The target is the Gp37 protein from Flavobacteriales.

Target sequence: MEVLLTNIQNKIAEITAIKYVDEDWGQLDYYSPNLPVQFPCCLIDLNDGDFSNIGQDLSRSPKNRQNATMLVKLSLANMKLSNTSFKAPKSQKDTAWNIFGLMEEIHKKMQGFSPDVNCSKMLRKTFHRTKRDDGIQEYAIYYTFEAVNV

Starting minibinder sequence: SEEEKRKVAEAKEHAEALEQAAEQGEKDPSLSEETRIQILQFTLLRAQREQRVLARLQENSEVRQETRRRLEKLRKRAIRLLRAKGVEVDDN

The two are predicted to dock like this:
Amino acid sequence: MEVLLTNIQNKIAEITAIKYVDEDWGQLDYYSPNLPVQFPCCLIDLNDGDFSNIGQDLSRSPKNRQNATMLVKLSLANMKLSNTSFKAPKSQKDTAWNIFGLMEEIHKKMQGFSPDVNCSKMLRKTFHRTKRDDGIQEYAIYYTFEAVNV
Amino acid sequence: SEEEKRKVAEAKEHAEALEQAAEQGEKDPSLSEETRIQILQFTLLRAQREQRVLARLQENSEVRQETRRRLEKLRKRAIRLLRAKGVEVDDN
Repeated sequence: MEVLLTNIQNKIAEITAIKYVDEDWGQLDYYSPNLPVQFPCCLIDLNDGDFSNIGQDLSRSPKNRQNATMLVKLSLANMKLSNTSFKAPKSQKDTAWNIFGLMEEIHKKMQGFSPDVNCSKMLRKTFHRTKRDDGIQEYAIYYTFEAVNV
Repeated sequence: SEEEKRKVAEAKEHAEALEQAAEQGEKDPSLSEETRIQILQFTLLRAQREQRVLARLQENSEVRQETRRRLEKLRKRAIRLLRAKGVEVDDN
């Protein structure tokens, strides 16, 4: 799991416009004297795995081997400080809507990426806008992949 | 109600954390100017959020009133400092 998280983190970090990439431990809702994040950020959650048995390999520990179907949640967040109403200047709209460009950059990096040698290519499953009441724009983007013989 | 008293206490804790974060962000010499701006912007957004939470409560304790004043002071300071740095701020 640590290797998968590290490899996904490194891949997303290739997008220089994303200023903070970390495991999601609740940074966006954490009230602390120390600000834990920079924006825009991408938070990674390896939070779901479904396992199937594939038989034994007596040279491995554990001997009973499995395949895993993994679900990865990427939380892309930015601060929306600009007015996007119909009457707002185009330059303010372009700044506020930059998050959609970042979603495209994430997709270019993630779609078809294999997190490790025993992994299938990651495929986008879905995305959701997470509505917040604090002015943070947040989208959750879900990717799936399989890990073989784990 | 006990639920509203709990929300007021939570907002007070949040206001204290925001004040400390803003002060530390102003005084830490290792922070880039971009980071300092983001701390102020984040402080502003969260202070406004807490003000909206308190505004919806029927509770009218001294703790609630003091917390509202702290948040308004913090919001105004964040706006002033952001504008001093040349950052456009919508003062809604």

Every structure and every effect on binding described here is a computational prediction, not a measurement.

The first variant changes the binder's leucine 18 to phenylalanine and arginine 46 to leucine, and it ranks worse than the starting design. Originally, Leu18 in helix 1 rests against the target's Tyr31, while Arg46 in helix 2 hydrogen-bonds to the target backbone at Leu28 and Tyr30 and lies against Asp29 and Tyr31. A leucine side chain cannot make those hydrogen bonds, but the variant has no reliable modelled pose, and neither edit can be blamed alone. The starting design remains the incumbent, the best design so far, on which the next variant is built.

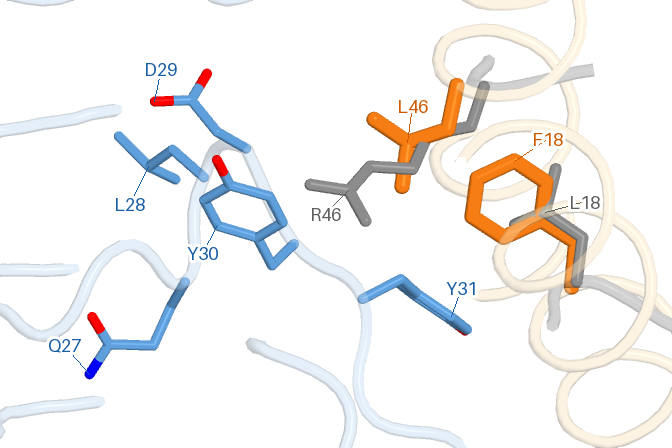
Arginine 46 to leucine and leucine 18 to phenylalanine near target Leu28, Asp29, Tyr30 and Tyr31, with old side chains in gray, new ones in orange and target residues in blue. Throughout, dashed lines are the polar contacts of just the one model drawn; only those that persist from model to model count as bonds in the text.

Changing glutamate 34 to tryptophan leaves the ranking about the same. In helix 2, Glu34 only grazes the target's Lys19, and the much larger tryptophan merely brushes Lys19 and Phe39. The position seems too peripheral for added bulk to bury useful surface, and the edit is not kept.

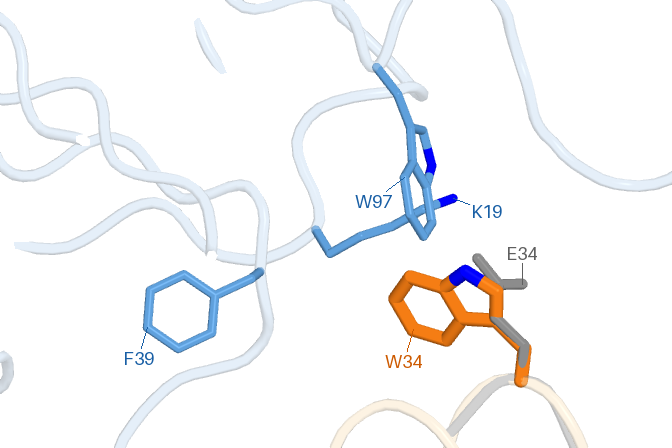
Glutamate 34 to tryptophan near target Lys19, Phe39 and Trp97, with the old binder overlaid on the new pose.

Pairing glutamate 34 to tryptophan with leucine 45 to valine is predicted to weaken binding. The incumbent's Leu45, in helix 2, sits against the target's Met79, Leu81 and Gly135; the variant cannot be placed with confidence. Since the tryptophan alone makes little difference, valine is the likely cause. It is shorter and less suited to a helix than leucine, and may fail to reach this nonpolar patch.

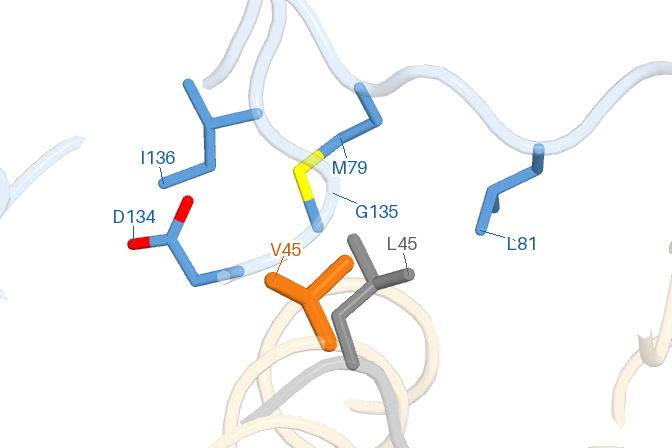
Leucine 45 to valine beside target Met79, Leu81 and Gly135.

A variant with glutamine 20 to isoleucine and phenylalanine 42 to histidine scores about level with the incumbent. In helix 1, Ile20 leans on the target's Pro33 as glutamine does. In helix 2, Phe42 touches the target's Leu35, Phe39 and Met79, whereas His42 keeps only Phe39, and the binder's Ile39 also loses its contact with Leu35. The contacts do not explain why this thinner packing is tolerated. Neither edit is carried forward.

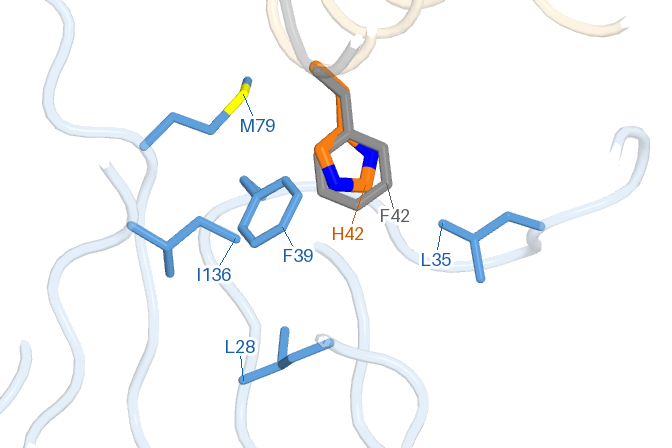
Phenylalanine 42 to histidine among target Leu35, Phe39 and Met79.

With arginine 49 changed to leucine, the design underperforms in silico. Arg49 extends from helix 2 to lie along the target's Asp133 and Asp134, forming a salt bridge with Asp133. No dependable pose emerges for the variant, but a nonpolar side chain cannot pair with these carboxylates, which plausibly accounts for the drop.

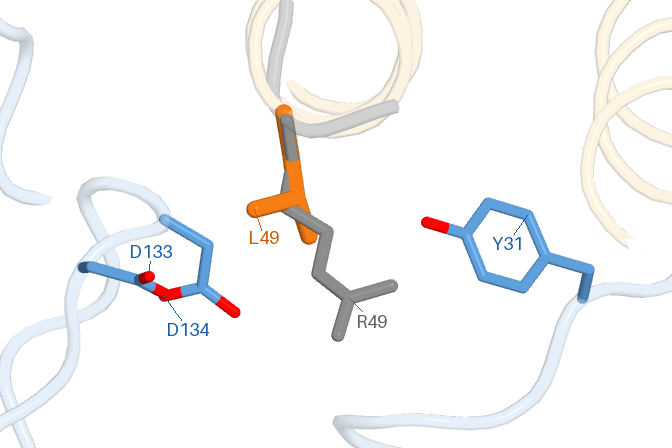
Arginine 49 to leucine near target Tyr31, Asp133 and Asp134.

Changing phenylalanine 42 to glycine together with leucine 45 to serine gives a variant that scores below the incumbent. Between them, the original side chains cover the target's Leu35, Phe39, Met79, Leu81 and Gly135. Glycine and serine offer little nonpolar surface in return, and glycine may also loosen the helix. The variant's placement is uncertain, and the two effects cannot be separated.

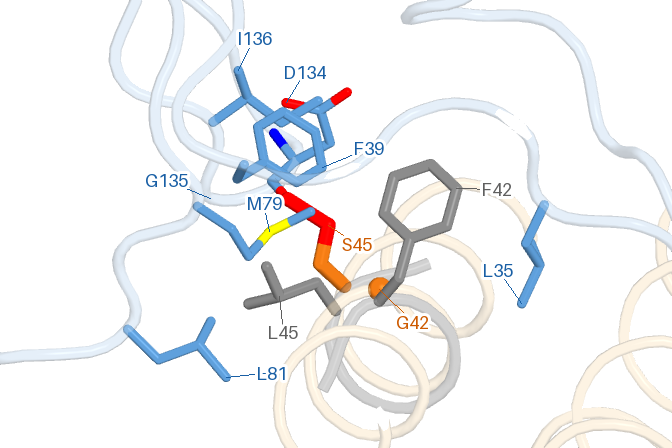
Leucine 45 to serine and phenylalanine 42 to glycine facing target Leu35, Phe39, Met79 and Leu81.

The edit of histidine 14 to isoleucine ranks worse. His14, in helix 1, lies against the target's Tyr31, and the variant yields no trustworthy pose for comparison. One reading is that a flat imidazole ring suits the tyrosine better than a branched aliphatic group does.

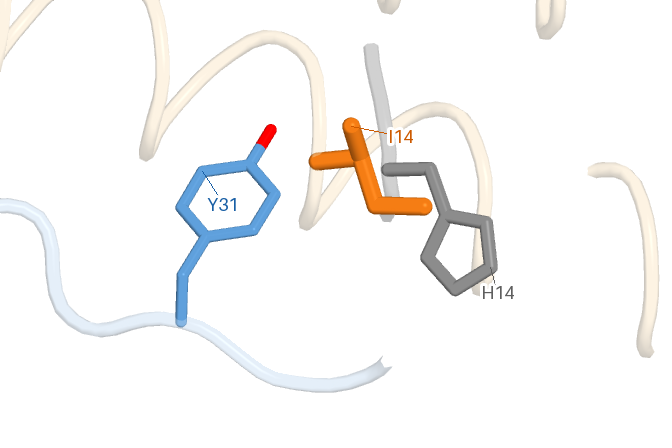
Histidine 14 to isoleucine beside target Tyr31.

Changing arginine 46 to lysine is predicted to strengthen binding greatly. Lys46 keeps the hydrogen bond to the target's Leu28 backbone and the contact with Tyr31, but gives up the bond to Tyr30. In exchange it forms salt bridges with the target's Asp29 and Asp134 and settles against the latter. Both side chains are positive, so the gain probably comes from geometry: lysine's compact ammonium group seems to fit between the aspartates better than arginine's broad guanidinium, enough to outweigh the like charge of the target's nearby Arg132. This variant becomes the incumbent.

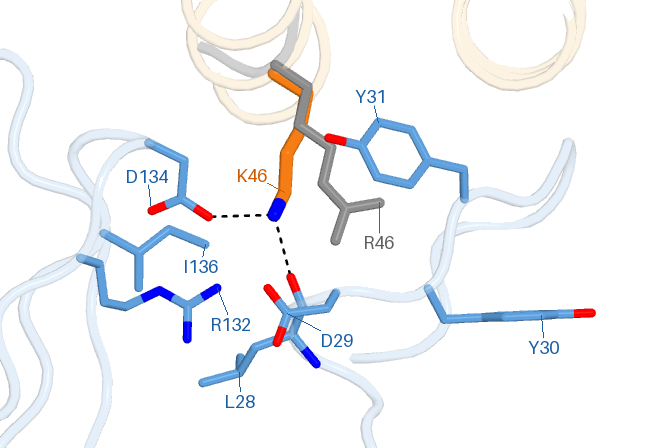
Arginine 46 to lysine among target Leu28, Asp29, Tyr31, Arg132 and Asp134.

Predicted binding hardly moves on changing glutamate 88 to proline. Glu88 sits in a binder loop, where it touches and hydrogen-bonds to the target's Gln92, while proline makes no lasting contact with the target. The bond apparently contributes little, as is common for polar contacts that water can replace. The incumbent keeps Glu88.

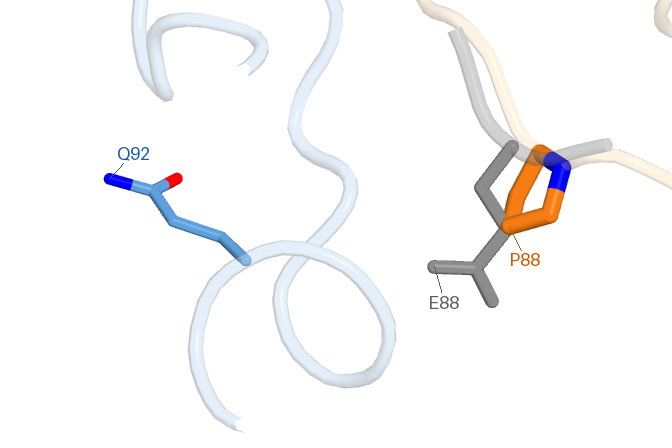
Glutamate 88 to proline near target Gln92.

A variant changing arginine 49 to asparagine scores far below the incumbent. Asn49 still touches the target's Asp134 but loses both the contact and the salt bridge with Asp133, and the binder's Lys46 no longer lies snugly against Asp134. With nonpolar leucine and polar asparagine both falling short here, the position appears to need positive charge, long reach or both.

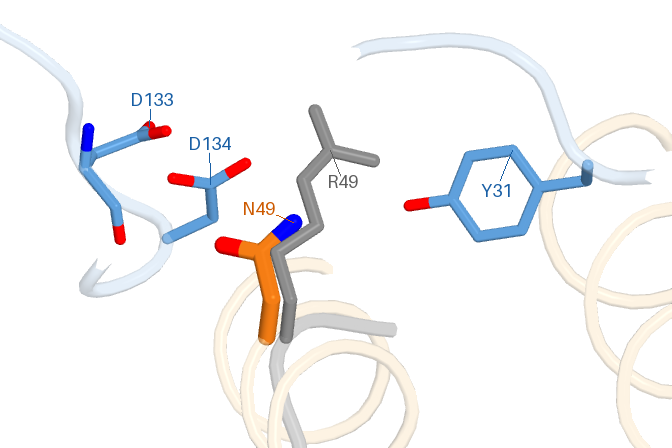
Arginine 49 to asparagine near target Tyr31, Asp133 and Asp134.

With glutamine 24 changed to lysine, the design outperforms the incumbent in silico. Lys24, in helix 1, preserves glutamine's contact with the target's Pro33 and adds a hydrogen bond to Asn34. The longer chain can plausibly lie along the proline while its tip reaches the asparagine, which seems to outweigh a lost contact between the binder's Leu45 and the target's Gly135. The new incumbent carries Lys24 and Lys46.

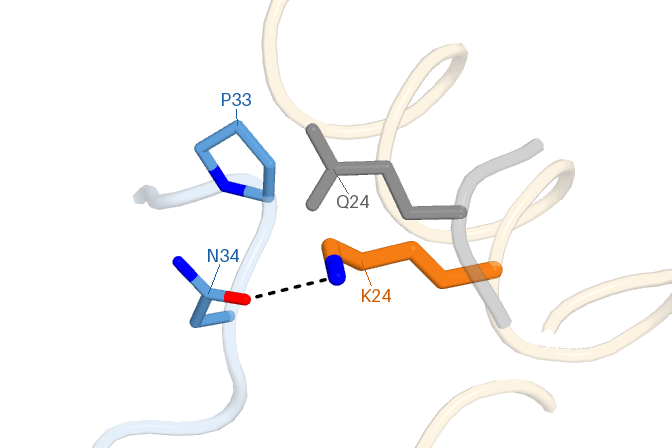
Glutamine 24 to lysine beside target Pro33 and Asn34, with the old binder overlaid on the new pose.

Changing isoleucine 39 to alanine makes no clear difference to the ranking. Ile39, in helix 2, rests on the target's Leu35, which alanine scarcely reaches. That contact therefore looks dispensable, though the incumbent stays as it is.

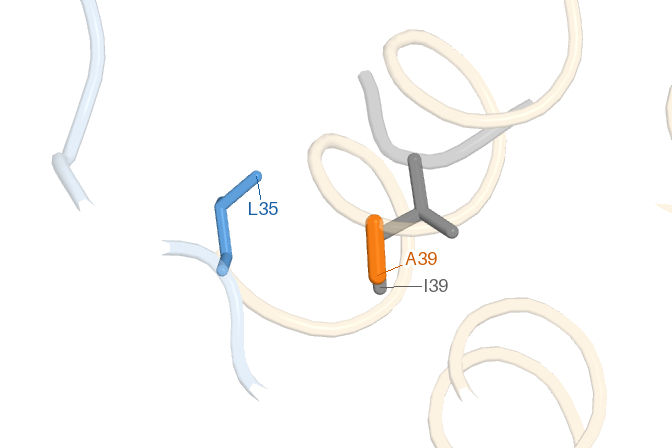
Isoleucine 39 to alanine beside target Leu35.

The edit of phenylalanine 42 to tryptophan scores on a par with the incumbent. Phe42 now contacts the target's Leu35, Pro36, Phe39 and Met79. The larger indole keeps Leu35, Pro36 and Phe39, and trades Met79 for Leu28 and Ile136. Taken with the histidine variant, this suggests that the site accepts aromatic rings of different sizes without rewarding extra bulk. Phenylalanine is retained.

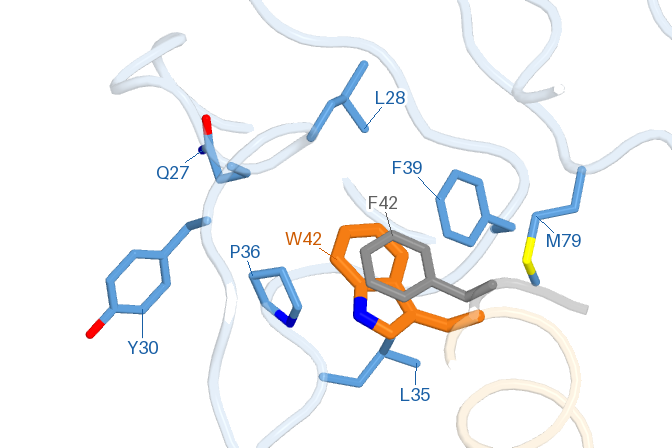
Phenylalanine 42 to tryptophan among target Leu28, Leu35, Pro36, Phe39 and Met79.

Combining alanine 21 to methionine with isoleucine 39 to alanine produces a variant that ranks better. In helix 1, Ala21 touches only the target's Pro33, whereas Met21 also extends to Leu35, from which Ala39 has largely withdrawn. Elsewhere, the binder's Thr35 gains a hydrogen bond to the target's Gln38. Because Ala39 alone is neutral, the gain likely depends on methionine, whose flexible nonpolar chain suits proline and leucine, though it may also use room that alanine frees. Both edits enter the incumbent.

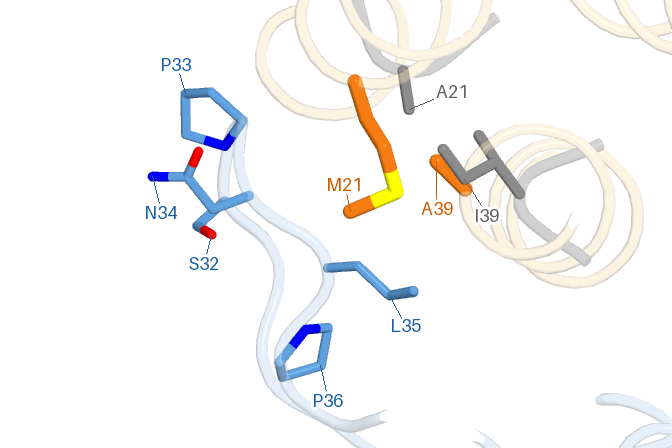
Alanine 21 to methionine and isoleucine 39 to alanine along the target loop from Ser32 to Pro36.

Changing lysine 46 to methionine is predicted to weaken binding sharply. Met46 fits against the target's Tyr31, Asp134 and Ile136, but the salt bridges to Asp29 and Asp134 and the hydrogen bond to the Leu28 backbone are gone. Methionine is close to lysine in size, so the result points to the charged tip as the important feature. Lys46 stays.

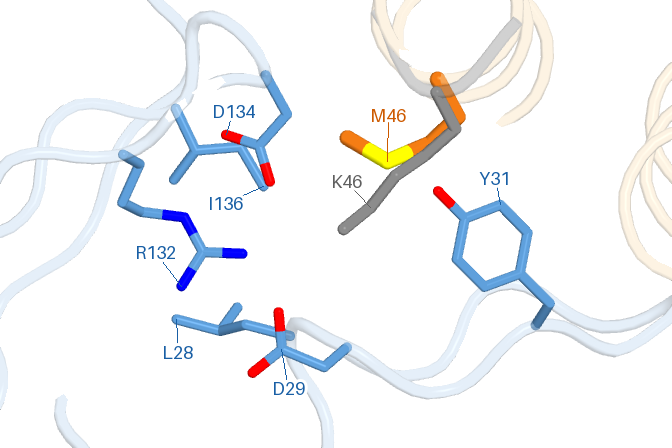
Lysine 46 to methionine among target Leu28, Asp29, Tyr31, Asp134 and Ile136.

The best design overall combines alanine 21 to methionine, glutamine 24 to lysine, isoleucine 39 to alanine and arginine 46 to lysine. It ranks far better than the start, and its interface is predicted with confidence.

Final minibinder sequence: SEEEKRKVAEAKEHAEALEQMAEKGEKDPSLSEETRIQALQFTLLKAQREQRVLARLQENSEVRQETRRRLEKLRKRAIRLLRAKGVEVDDN

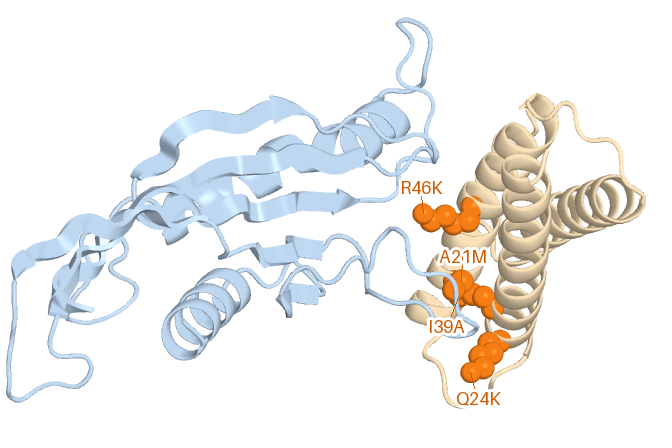
The whole final complex, with the target in pale blue, the binder in pale orange and the side chains that differ from the start as orange spheres.

Against this site, made mostly of loops, the predictions favor above all well-placed positive charge on the binder's helix 2. Position 46 does best with a lysine that bridges the target's Asp29 and Asp134, and position 49 with an arginine that pairs with Asp133. Every variant with an uncharged residue at either position ranks worse, and at 46 even arginine falls well short of lysine.

Around those charges, the predictions favor side chains that match the target's rings and nonpolar surfaces. On helix 2, that means leucine at 45 against the target's Met79 and Leu81, and an aromatic ring at 42 against its Phe39. On helix 1, it means histidine at 14 beside the target's Tyr31, methionine at 21 across its Pro33 and Leu35 (tested only alongside alanine at 39), and lysine at 24 reaching its Asn34.

Binder positions 34, 39 and 88 appear indifferent to the single edits tried there. The changes to avoid, by these predictions, are removing the charge at 46 or 49, replacing the ring at 14 with isoleucine, shortening the side chain at 45, and stripping the nonpolar bulk from 42 and 45 together.